Our target is a rubrerythrin diiron-binding domain-containing protein from Desulfovibrionaceae, possibly just one domain of it. The site is a largely helical, glutamate-rich surface with neighbouring loops.

The target's sequence: MAKFFKANEIATIAVEIEKKGREFYLRLEEAAKTEKTRELFHYLAVEETKHQGIFQALVDRLGDIELPAWATTDEYSSYIEGLIESHALFSDEAVEKRMSAMDDEKEAIRMAMSFEKDTLLFFIEMETFVPDSEKAAVRECAQEEKLHLIRLQAMYSQM

We start from this 77-residue minibinder: RRLLTYEEVRRELGELSPEFAELFELYADGEITLAQFLDRARPIARRLAAEAGDGSERAVNAVYYRVFRIVIRLRRR

Here is the predicted structure of the unmutated complex.
């Protein structure tokens, strides 16, 4: 059982992160109590859908490309798995917090900020090991996650 | 959380449904990609959710993302 994380597998995980994020934001939009927060969550759900498409296309383009040798070490593989397992929307605690946050908008914004930070970190790591030709697409998604975090923080601070 | 061996992943997936364990064998043997595994896992999750009396997308996603979290823990060394 000796397998490396291939680049398309990491991109597949990115697709799943965006799908989970879309589901999260759609539920927050449905439960939103003010027009401003509903519009923000709607916008963020649309953005996650856009990123899902970008990463799906990346999965297809990467095919069977192997990760760099430094990215296949036990330490780095454990680090990446740790990022995924601790991700705000995928940890067992995240499931419980997500359910609780559906009725408290300030907590929902805080959960969204955690999701954006965890997703941003994952994309920053991903940029380091995709081919040079794909780095710009990944970097653009990471920059958009930064902008999402900025908007969420602005809303959080007004509450 | 620690990474899981092939047999541990197969067992945990099989506890959800034998179909997930069989699909995992295809993935682990290199016959399908992770993306193909997940694409084929979703209709299985939908059928299981419907059989449990709740065919809602939320119920489907609960099964699907459980499968996702198990398979990504496969030790890849």
């Amino acid at each position: 059982m000796a397998k490396f994380f291939k680049a398309n597998e990491i991109a597949t995980i990115a697709v799943e992160i965006e799908k989970k994020g879309r589901e999260f934001y759609l539920r927050l939009e449905e439960a939103a109590k003010t027009e401003k927060t509903r519009e923000l969550f709607h916008y963020l759900a649309v953005e996650e859908t856009k990123h899902q498409g970008i990463f799906q296309a990346l999965v297809d383009r990467l095919g069977d490309i192997e990760l760099p040798a430094w990215a296949t070490t036990d330490e780095y593989s454990s680090y990446i798995e740790g990022l995924i397992e601790s991700h705000a929307l995928f940890s067992d605690e995240a499931v419980e917090k997500r359910m609780s946050a559906m009725d408290d908008e300030k907590e929902a914004i805080r959960m969204a900020m955690s999701f954006e930070k965890d997703t941003l970190l994952f994309f920053i790591e991903m940029e380091t090991f995709v081919p040079d030709s794909e780095k710009a697409a990944v970097r653009e998604c990471a920059q958009e996650e930064k902008l999402h975090l900025i908007r969420l923080q602005a809303m959080y601070s007004q509450m | 959380r620690r990474l899981l061996t092939y047999e541990e992943v197969r067992r945990e997936l099989g506890e959800l449904s034998p179909e997930f364990a069989e699909l995992f064998e295809l993935y682990a043997d290199g016959e399908i990609t992770l993306a193909q595994f997940l694409d084929r896992a979703r209709p299985i999750a939908r059928r299981l959710a419907a059989e449990a009396g709740d065919g809602s997308e939320r119920a489907v996603n609960a099964v699907y993302y459980r499968v996702f979290r198990i398979v990504i823990r496969l030790r890849r060394r």

All structures and outcomes here are computed, with nothing measured. Each trial makes substitutions in the best binder so far, which we call the template.

## Trial 1: positions 12, 43 and 65

Scoring p.Glu12Arg, p.Pro43Ala and p.Tyr65Trp against the target places the predicted binding above the starting design's. Positions 12 and 43 make no steady contact, before or after. On helix 4, Tyr65 rests against target Lys20 and Phe90. The larger tryptophan covers target Glu16, Lys19 and Lys20 and hydrogen-bonds to Glu23. That is a plausible source of the gain, though the substitutions come together. All three enter the template.

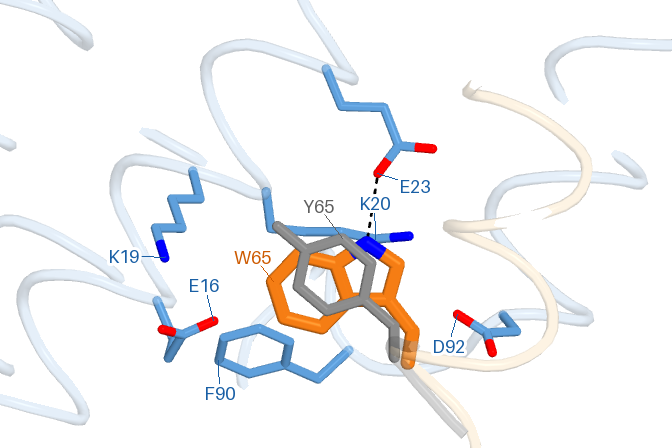
Here is p.Tyr65Trp, old side chain gray and new orange, with target Glu16, Lys19, Lys20, Glu23, Phe90 and Asp92 in blue. Throughout, dashed lines are the polar contacts of just the one model drawn; the text goes by what most predictions agree on, which may be fewer bonds.

## Trial 2: positions 58, 68 and 77

A quick pass on p.Arg58Lys, p.Phe68Gln and p.Arg77Gln predicts that they hurt binding. Lys58 loses arginine's salt bridge to target Glu30, and Gln77 no longer leans on target Met1. Gln68 keeps phenylalanine's neighbours, target Glu16 and Phe90, and even hydrogen-bonds to Glu16, but offers less nonpolar surface. Any of these could matter. The template stays.

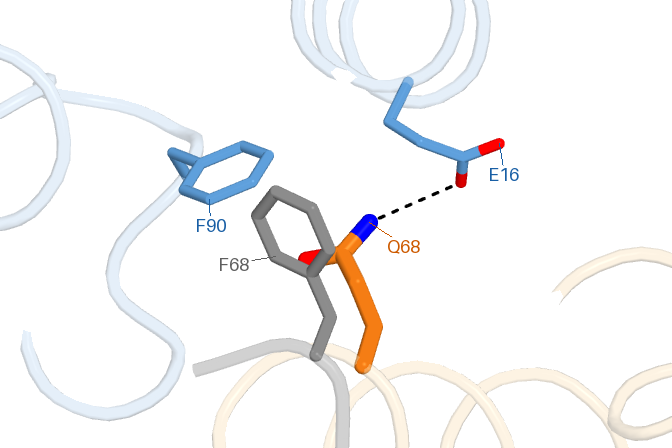
We see p.Phe68Gln with target Glu16 and Phe90.

## Trial 3: positions 1, 38 and 73

The change is p.Arg1Pro, p.Leu38Gln and p.Arg73Lys, and the predicted hold is far looser. The variant has no reliable placement, so we can read only the old contacts. Both arginines skim target Glu81 and Glu85, while Leu38 on helix 3 lies against target Glu16. Making that leucine polar may contribute.

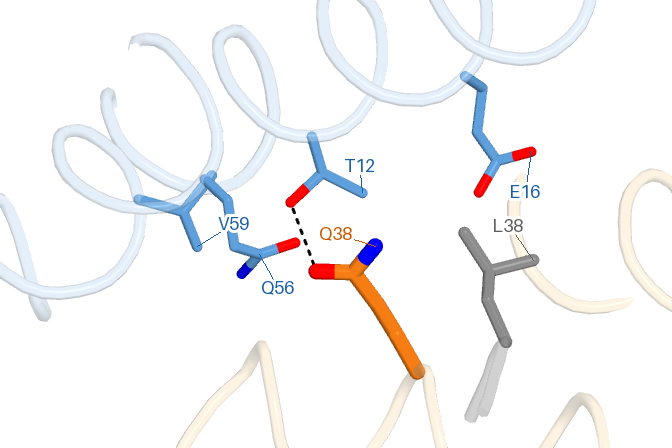
This is p.Leu38Gln with target Thr12, Glu16, Gln56 and Val59.

## Trial 4: positions 66, 68 and 76

The thing to know about p.Arg66Leu, p.Phe68Tyr and p.Arg76Gln is that they greatly weaken the predicted interaction. Again the binder's position is uncertain. In the template, Arg66 only grazes target Asp92, Phe68 meets target Glu16 and Phe90, and the loop residue Arg76 touches target Phe4 and pairs with Glu9. Neutral glutamine cannot supply that salt bridge, but we cannot divide the blame.

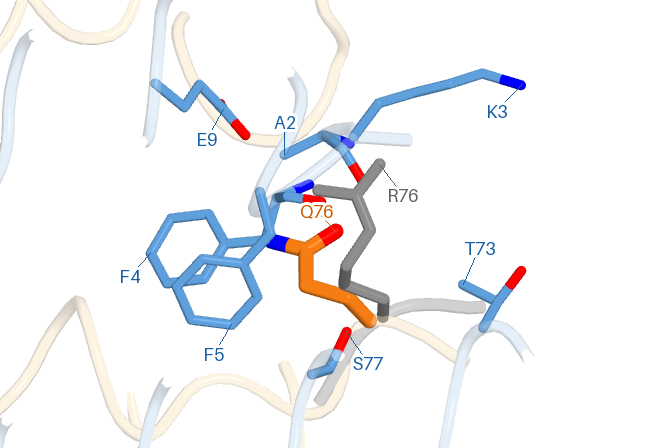
Here p.Arg76Gln is overlaid on the earlier pose, near target Phe4, Phe5 and Glu9.

## Trial 5: position 62

For predicted binding, p.Ala62Tyr comes out about level with the template. On helix 4, alanine brushes target Asp92, while tyrosine finds no steady partner. The binder shifts and loses hydrogen bonds to the backbone of target Ala2 and Phe90. The ring apparently adds nothing useful, and we keep alanine.

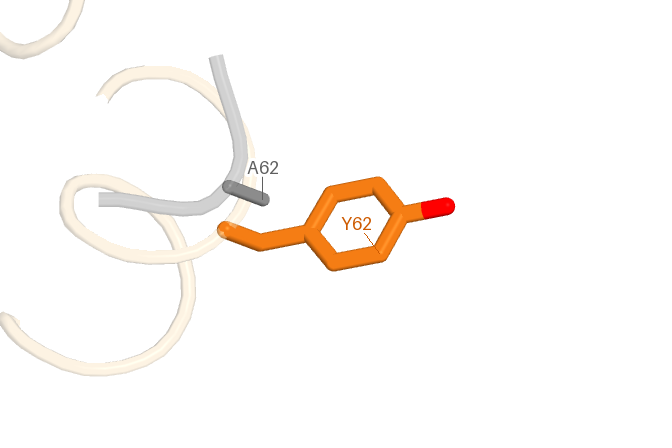
This is p.Ala62Tyr, with no target residue close enough to draw.

## Trial 6: positions 27, 34 and 61

A quick look at p.Tyr27Phe, p.Leu34Lys and p.Asn61Glu predicts serious harm to binding. No dependable pose emerges, so we reason from the template. Phenylalanine lacks the hydroxyl that bonds Tyr27 to target Glu9. Lysine puts a charge where Leu34 nestles against target Glu9 and Thr12. And glutamate could repel target Glu23, the hydrogen-bond partner of Asn61.

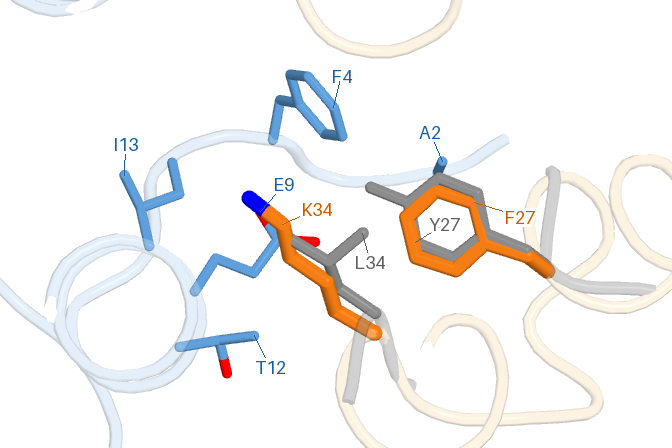
We see p.Leu34Lys and p.Tyr27Phe overlaid on the earlier pose, near target Glu9, Thr12 and Ile13.

## Trial 7: positions 27, 74 and 76

With p.Tyr27Ser, p.Leu74Ile and p.Arg76Glu, the predicted hold is looser. Short Ser27 loses tyrosine's contacts with target Ala2 and Glu9, and Ile74 loses leucine's faint ones. Glu76 gives up arginine's packing on target Phe4 and its salt bridge to Glu9. The binder shifts and its Arg77 takes over that bridge, perhaps cushioning the loss.

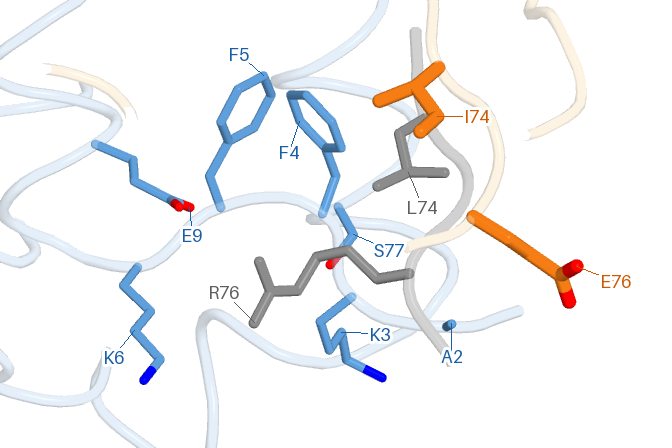
Here are p.Arg76Glu and p.Leu74Ile near target Ala2, Phe4 and Glu9.

## Trial 8: position 75

What matters about p.Arg75Lys is that it strengthens the predicted interaction. In the binder's terminal loop, arginine has no steady partner, and lysine only just reaches target Glu81. Binder Ile72 gains packing against target Phe90, while hydrogen bonds to the backbone of target Ala2 and Phe90 disappear. These contacts do not clearly explain the gain. Lys75 joins the template.

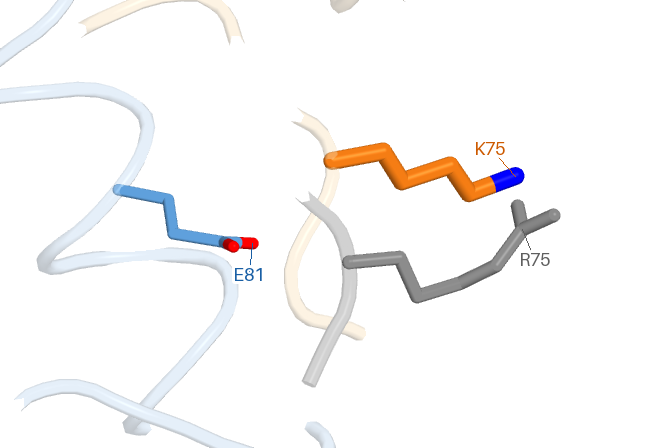
This is p.Arg75Lys beside target Glu81.

## Trial 9: position 61

Scoring p.Asn61His places its predicted binding far below the template's. Yet on helix 4, histidine touches and hydrogen-bonds to target Glu23 just as asparagine does. Further away, binder Ile72 loses target Phe90. The bulkier ring may disturb how the helix sits, but the local contacts leave so large a drop unexplained.

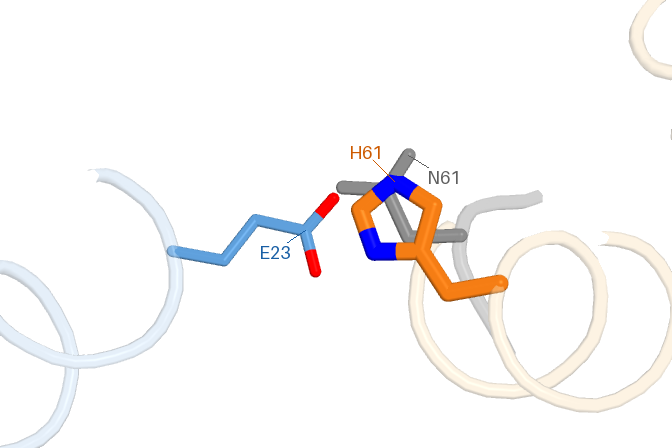
We see p.Asn61His beside target Glu23.

## Trial 10: position 64

A quick pass on p.Tyr64Glu predicts weaker binding. Tyrosine hydrogen-bonds to target Glu16. Glutamate gains a salt bridge to target Lys19 but brings like charge close to Glu16, and binder Asn61 and Trp65 both lose their bonds to target Glu23. The new ion pair seems not to cover those costs.

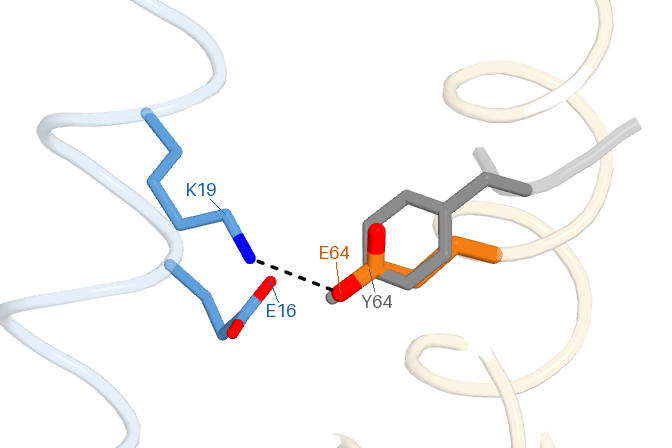
Here is p.Tyr64Glu with target Glu16 and Lys19.

## Trial 11: positions 1, 34 and 65

The change is p.Arg1Met, p.Leu34Met and p.Trp65Tyr, and the predicted hold is much looser. Met1 grazes target Glu85 as arginine does, and Met34 adds target Phe5 to leucine's contacts. Tyr65 keeps target Lys20 and Phe90 but loses Glu16, Lys19 and the bond to Glu23, and the binder shifts. This fits a role for tryptophan without isolating it.

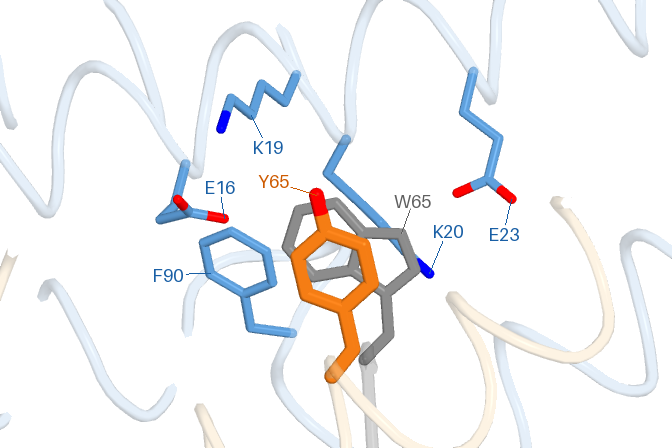
This is p.Trp65Tyr with target Glu16, Lys19, Lys20, Glu23 and Phe90.

## Trial 12: position 34

The point about p.Leu34Phe is that it leaves the predicted interaction about the same. On helix 3, the ring keeps leucine's contacts with target Glu9 and Thr12 and adds Ile13. There seems to be room for it, but no reward, so leucine stays.

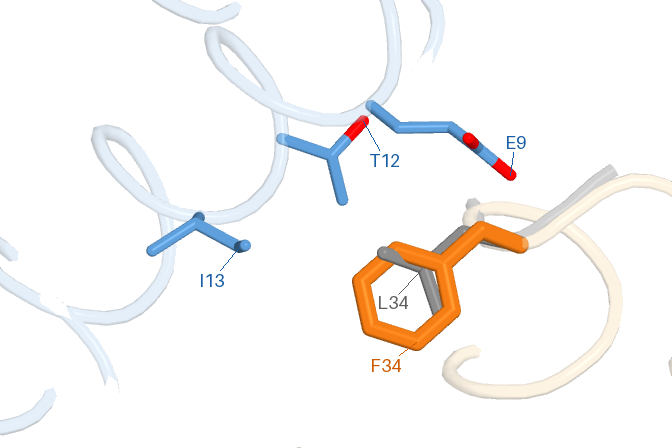
We see p.Leu34Phe with target Glu9, Thr12 and Ile13.

## Trial 13: position 68

Tested alone, p.Phe68Tyr falls far below the template in predicted binding. Both rings sit against target Glu16 and Phe90, though binder Ile72 now loses Phe90 and binder Arg69 nears the like charge of target Lys20. Tyrosine adds only a hydroxyl. Together with the glutamine in trial 2, this suggests that the spot disfavours polar groups.

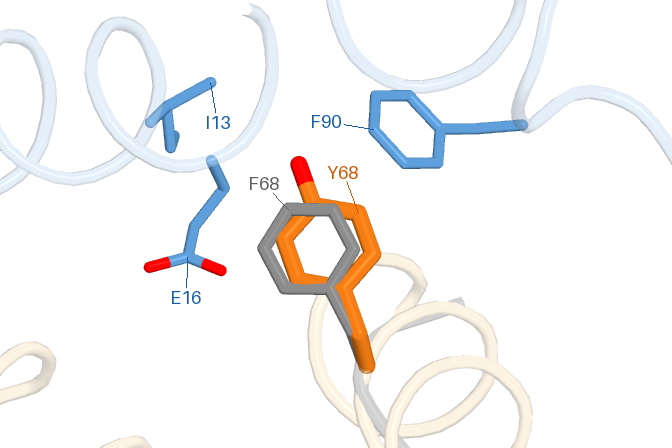
Here is p.Phe68Tyr with target Ile13, Glu16 and Phe90.

## Trial 14: position 65

A quick look at p.Trp65His predicts a large loss of binding. Histidine preserves the hydrogen bond to target Glu23 and the contact with Lys20, but no longer covers target Glu16, Lys19 or Phe90. So the hydrogen bond appears insufficient. Like tyrosine, histidine probably lacks the breadth of tryptophan's double ring.

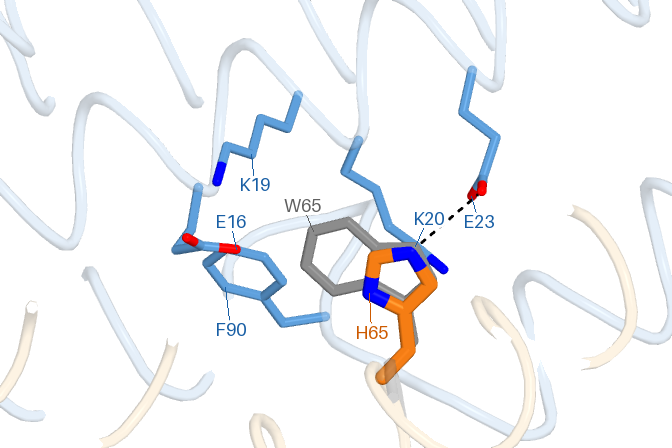
This is p.Trp65His with target Glu16, Lys19, Lys20, Glu23 and Phe90.

## Trial 15: position 35

With p.Ala35Leu, the predicted hold is far looser. On helix 3, alanine just brushes target Thr12. Leucine extends toward target Gln56 and Val59 too, without settling against any of them. Crowding is possible, but the contacts do not account for the drop.

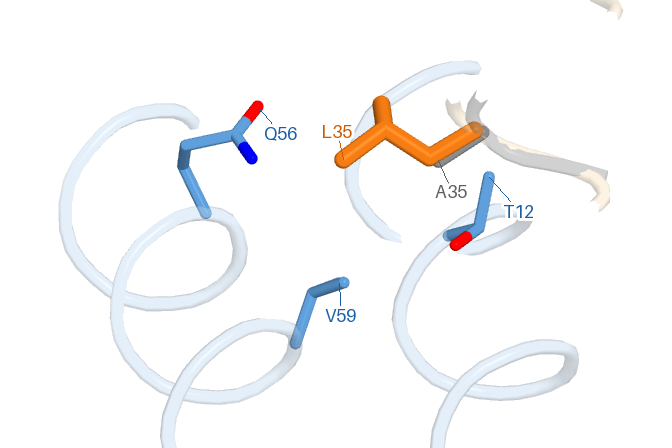
We see p.Ala35Leu with target Thr12, Gln56 and Val59.

## Trial 16: position 38

The thing to know about p.Leu38Phe is that it strengthens the predicted interaction. Leucine meets target Glu16, while the ring spans both Thr12 and Glu16. Binder Arg42 also gains a salt bridge to target Glu16, and binder Arg1 engages target Ser91. Broader nonpolar coverage probably helps, consistent with the poor showing of the variant carrying Gln38. Phe38 enters the template.

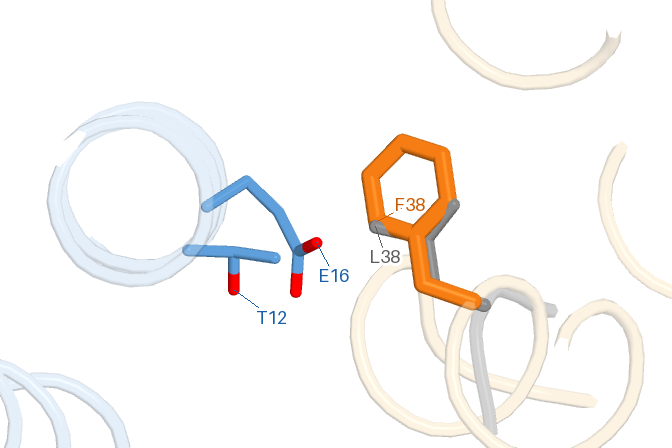
Here is p.Leu38Phe with target Thr12 and Glu16.

## Trial 17: positions 34, 61 and 73

Scoring p.Leu34Val, p.Asn61Phe and p.Arg73Asn puts predicted binding far below the template's. The variant cannot be placed with confidence. Valine shortens the side chain facing target Glu9 and Thr12, phenylalanine cannot make asparagine's hydrogen bond to target Glu23, and Asn73 removes a positive charge beside target Glu85. Each is a possible cause.

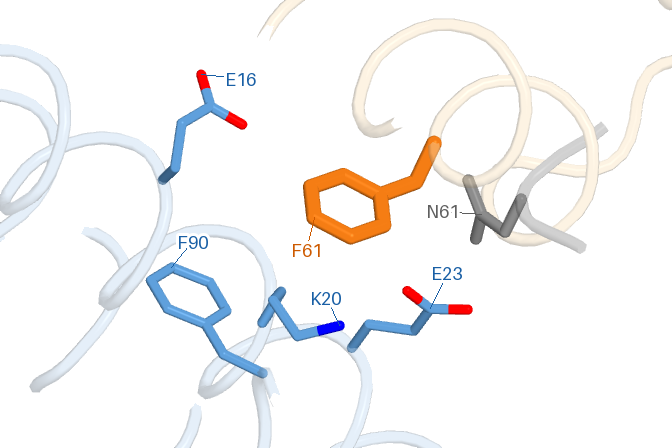
This is p.Asn61Phe with target Glu16, Lys20, Glu23 and Phe90.

## Trial 18: position 77

A quick pass on p.Arg77Phe predicts that it hurts binding. The binder's terminal arginine now rests on target Ser77, hydrogen-bonds to Ser78 and pairs with Glu81. Phenylalanine lies against target Asp74 and Ser77 but makes neither polar link, and binder Arg76 lets go of target Phe4. This acidic patch seems to prefer a positive charge.

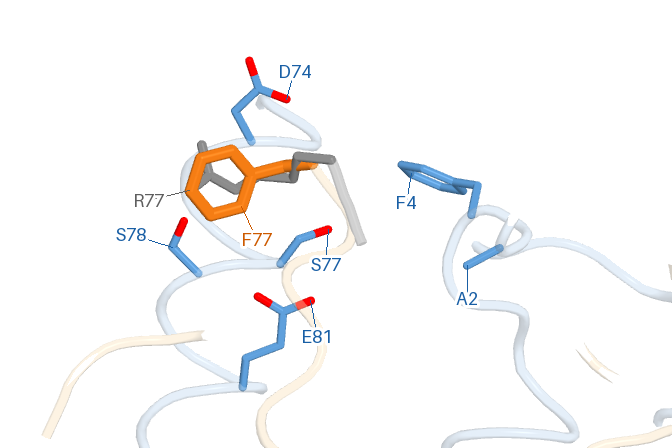
We see p.Arg77Phe with target Asp74, Ser77, Ser78 and Glu81.

## Trial 19: position 1

The change is p.Arg1Glu, and the predicted hold is much looser. In this template, Arg1 forms a salt bridge with target Glu85 and bonds to the backbone of target Ser91. Glutamate does neither, and binder Arg66 and Arg69 lose their bridges to target Glu93. The positive charge probably matters, since the proline and methionine variants also lack it and fare poorly.

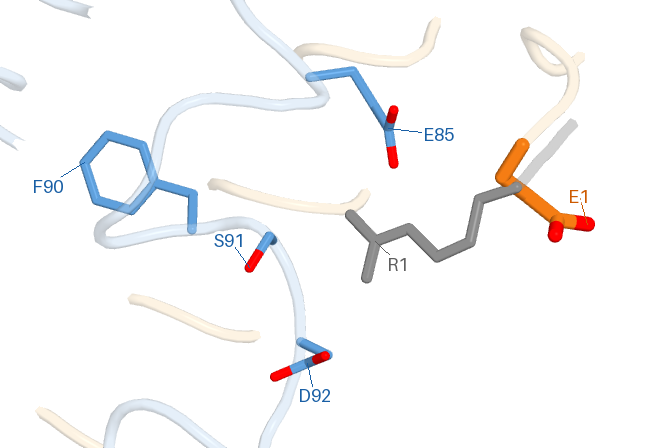
Here is p.Arg1Glu with target Glu85, Phe90, Ser91 and Asp92.

## The overall best design

The best design comes from trial 16 and carries p.Glu12Arg, p.Leu38Phe, p.Pro43Ala, p.Tyr65Trp and p.Arg75Lys. Its interface is confidently modelled, and its predicted binding is far better than at the start.

Its sequence: RRLLTYEEVRRRLGELSPEFAELFELYADGEITLAQFFDRARAIARRLAAEAGDGSERAVNAVYWRVFRIVIRLKRR

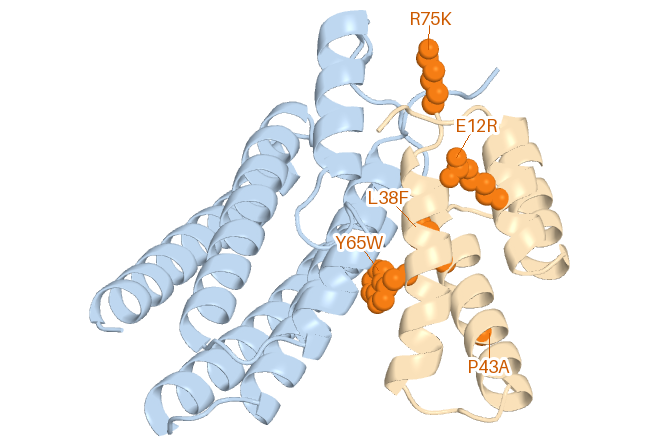
This is the final complex, target pale blue and binder pale orange, with side chains that differ from the start as orange spheres.

So what does this target want? The predictions favor an aromatic centre, with binder Trp65 across target Glu16, Lys19, Lys20 and Phe90, Phe68 against target Glu16 and Phe90, and Phe38 over target Thr12 and Glu16. Binder position 34 takes leucine or phenylalanine.

Around that centre, they favor neutral hydrogen-bonding groups, with binder Asn61 at target Glu23 and Tyr64 at target Glu16. At the ends, they favor binder Arg1 and Arg77 facing target Glu85 and Glu81, and lysine at 75. Binder Tyr27 and Arg76 both engage target Glu9, though neither is tested alone.

They disfavor smaller rings at binder position 65, polar groups at 68, negative charge at 1 or 64, and the bulkier side chains tried at 35 and 61.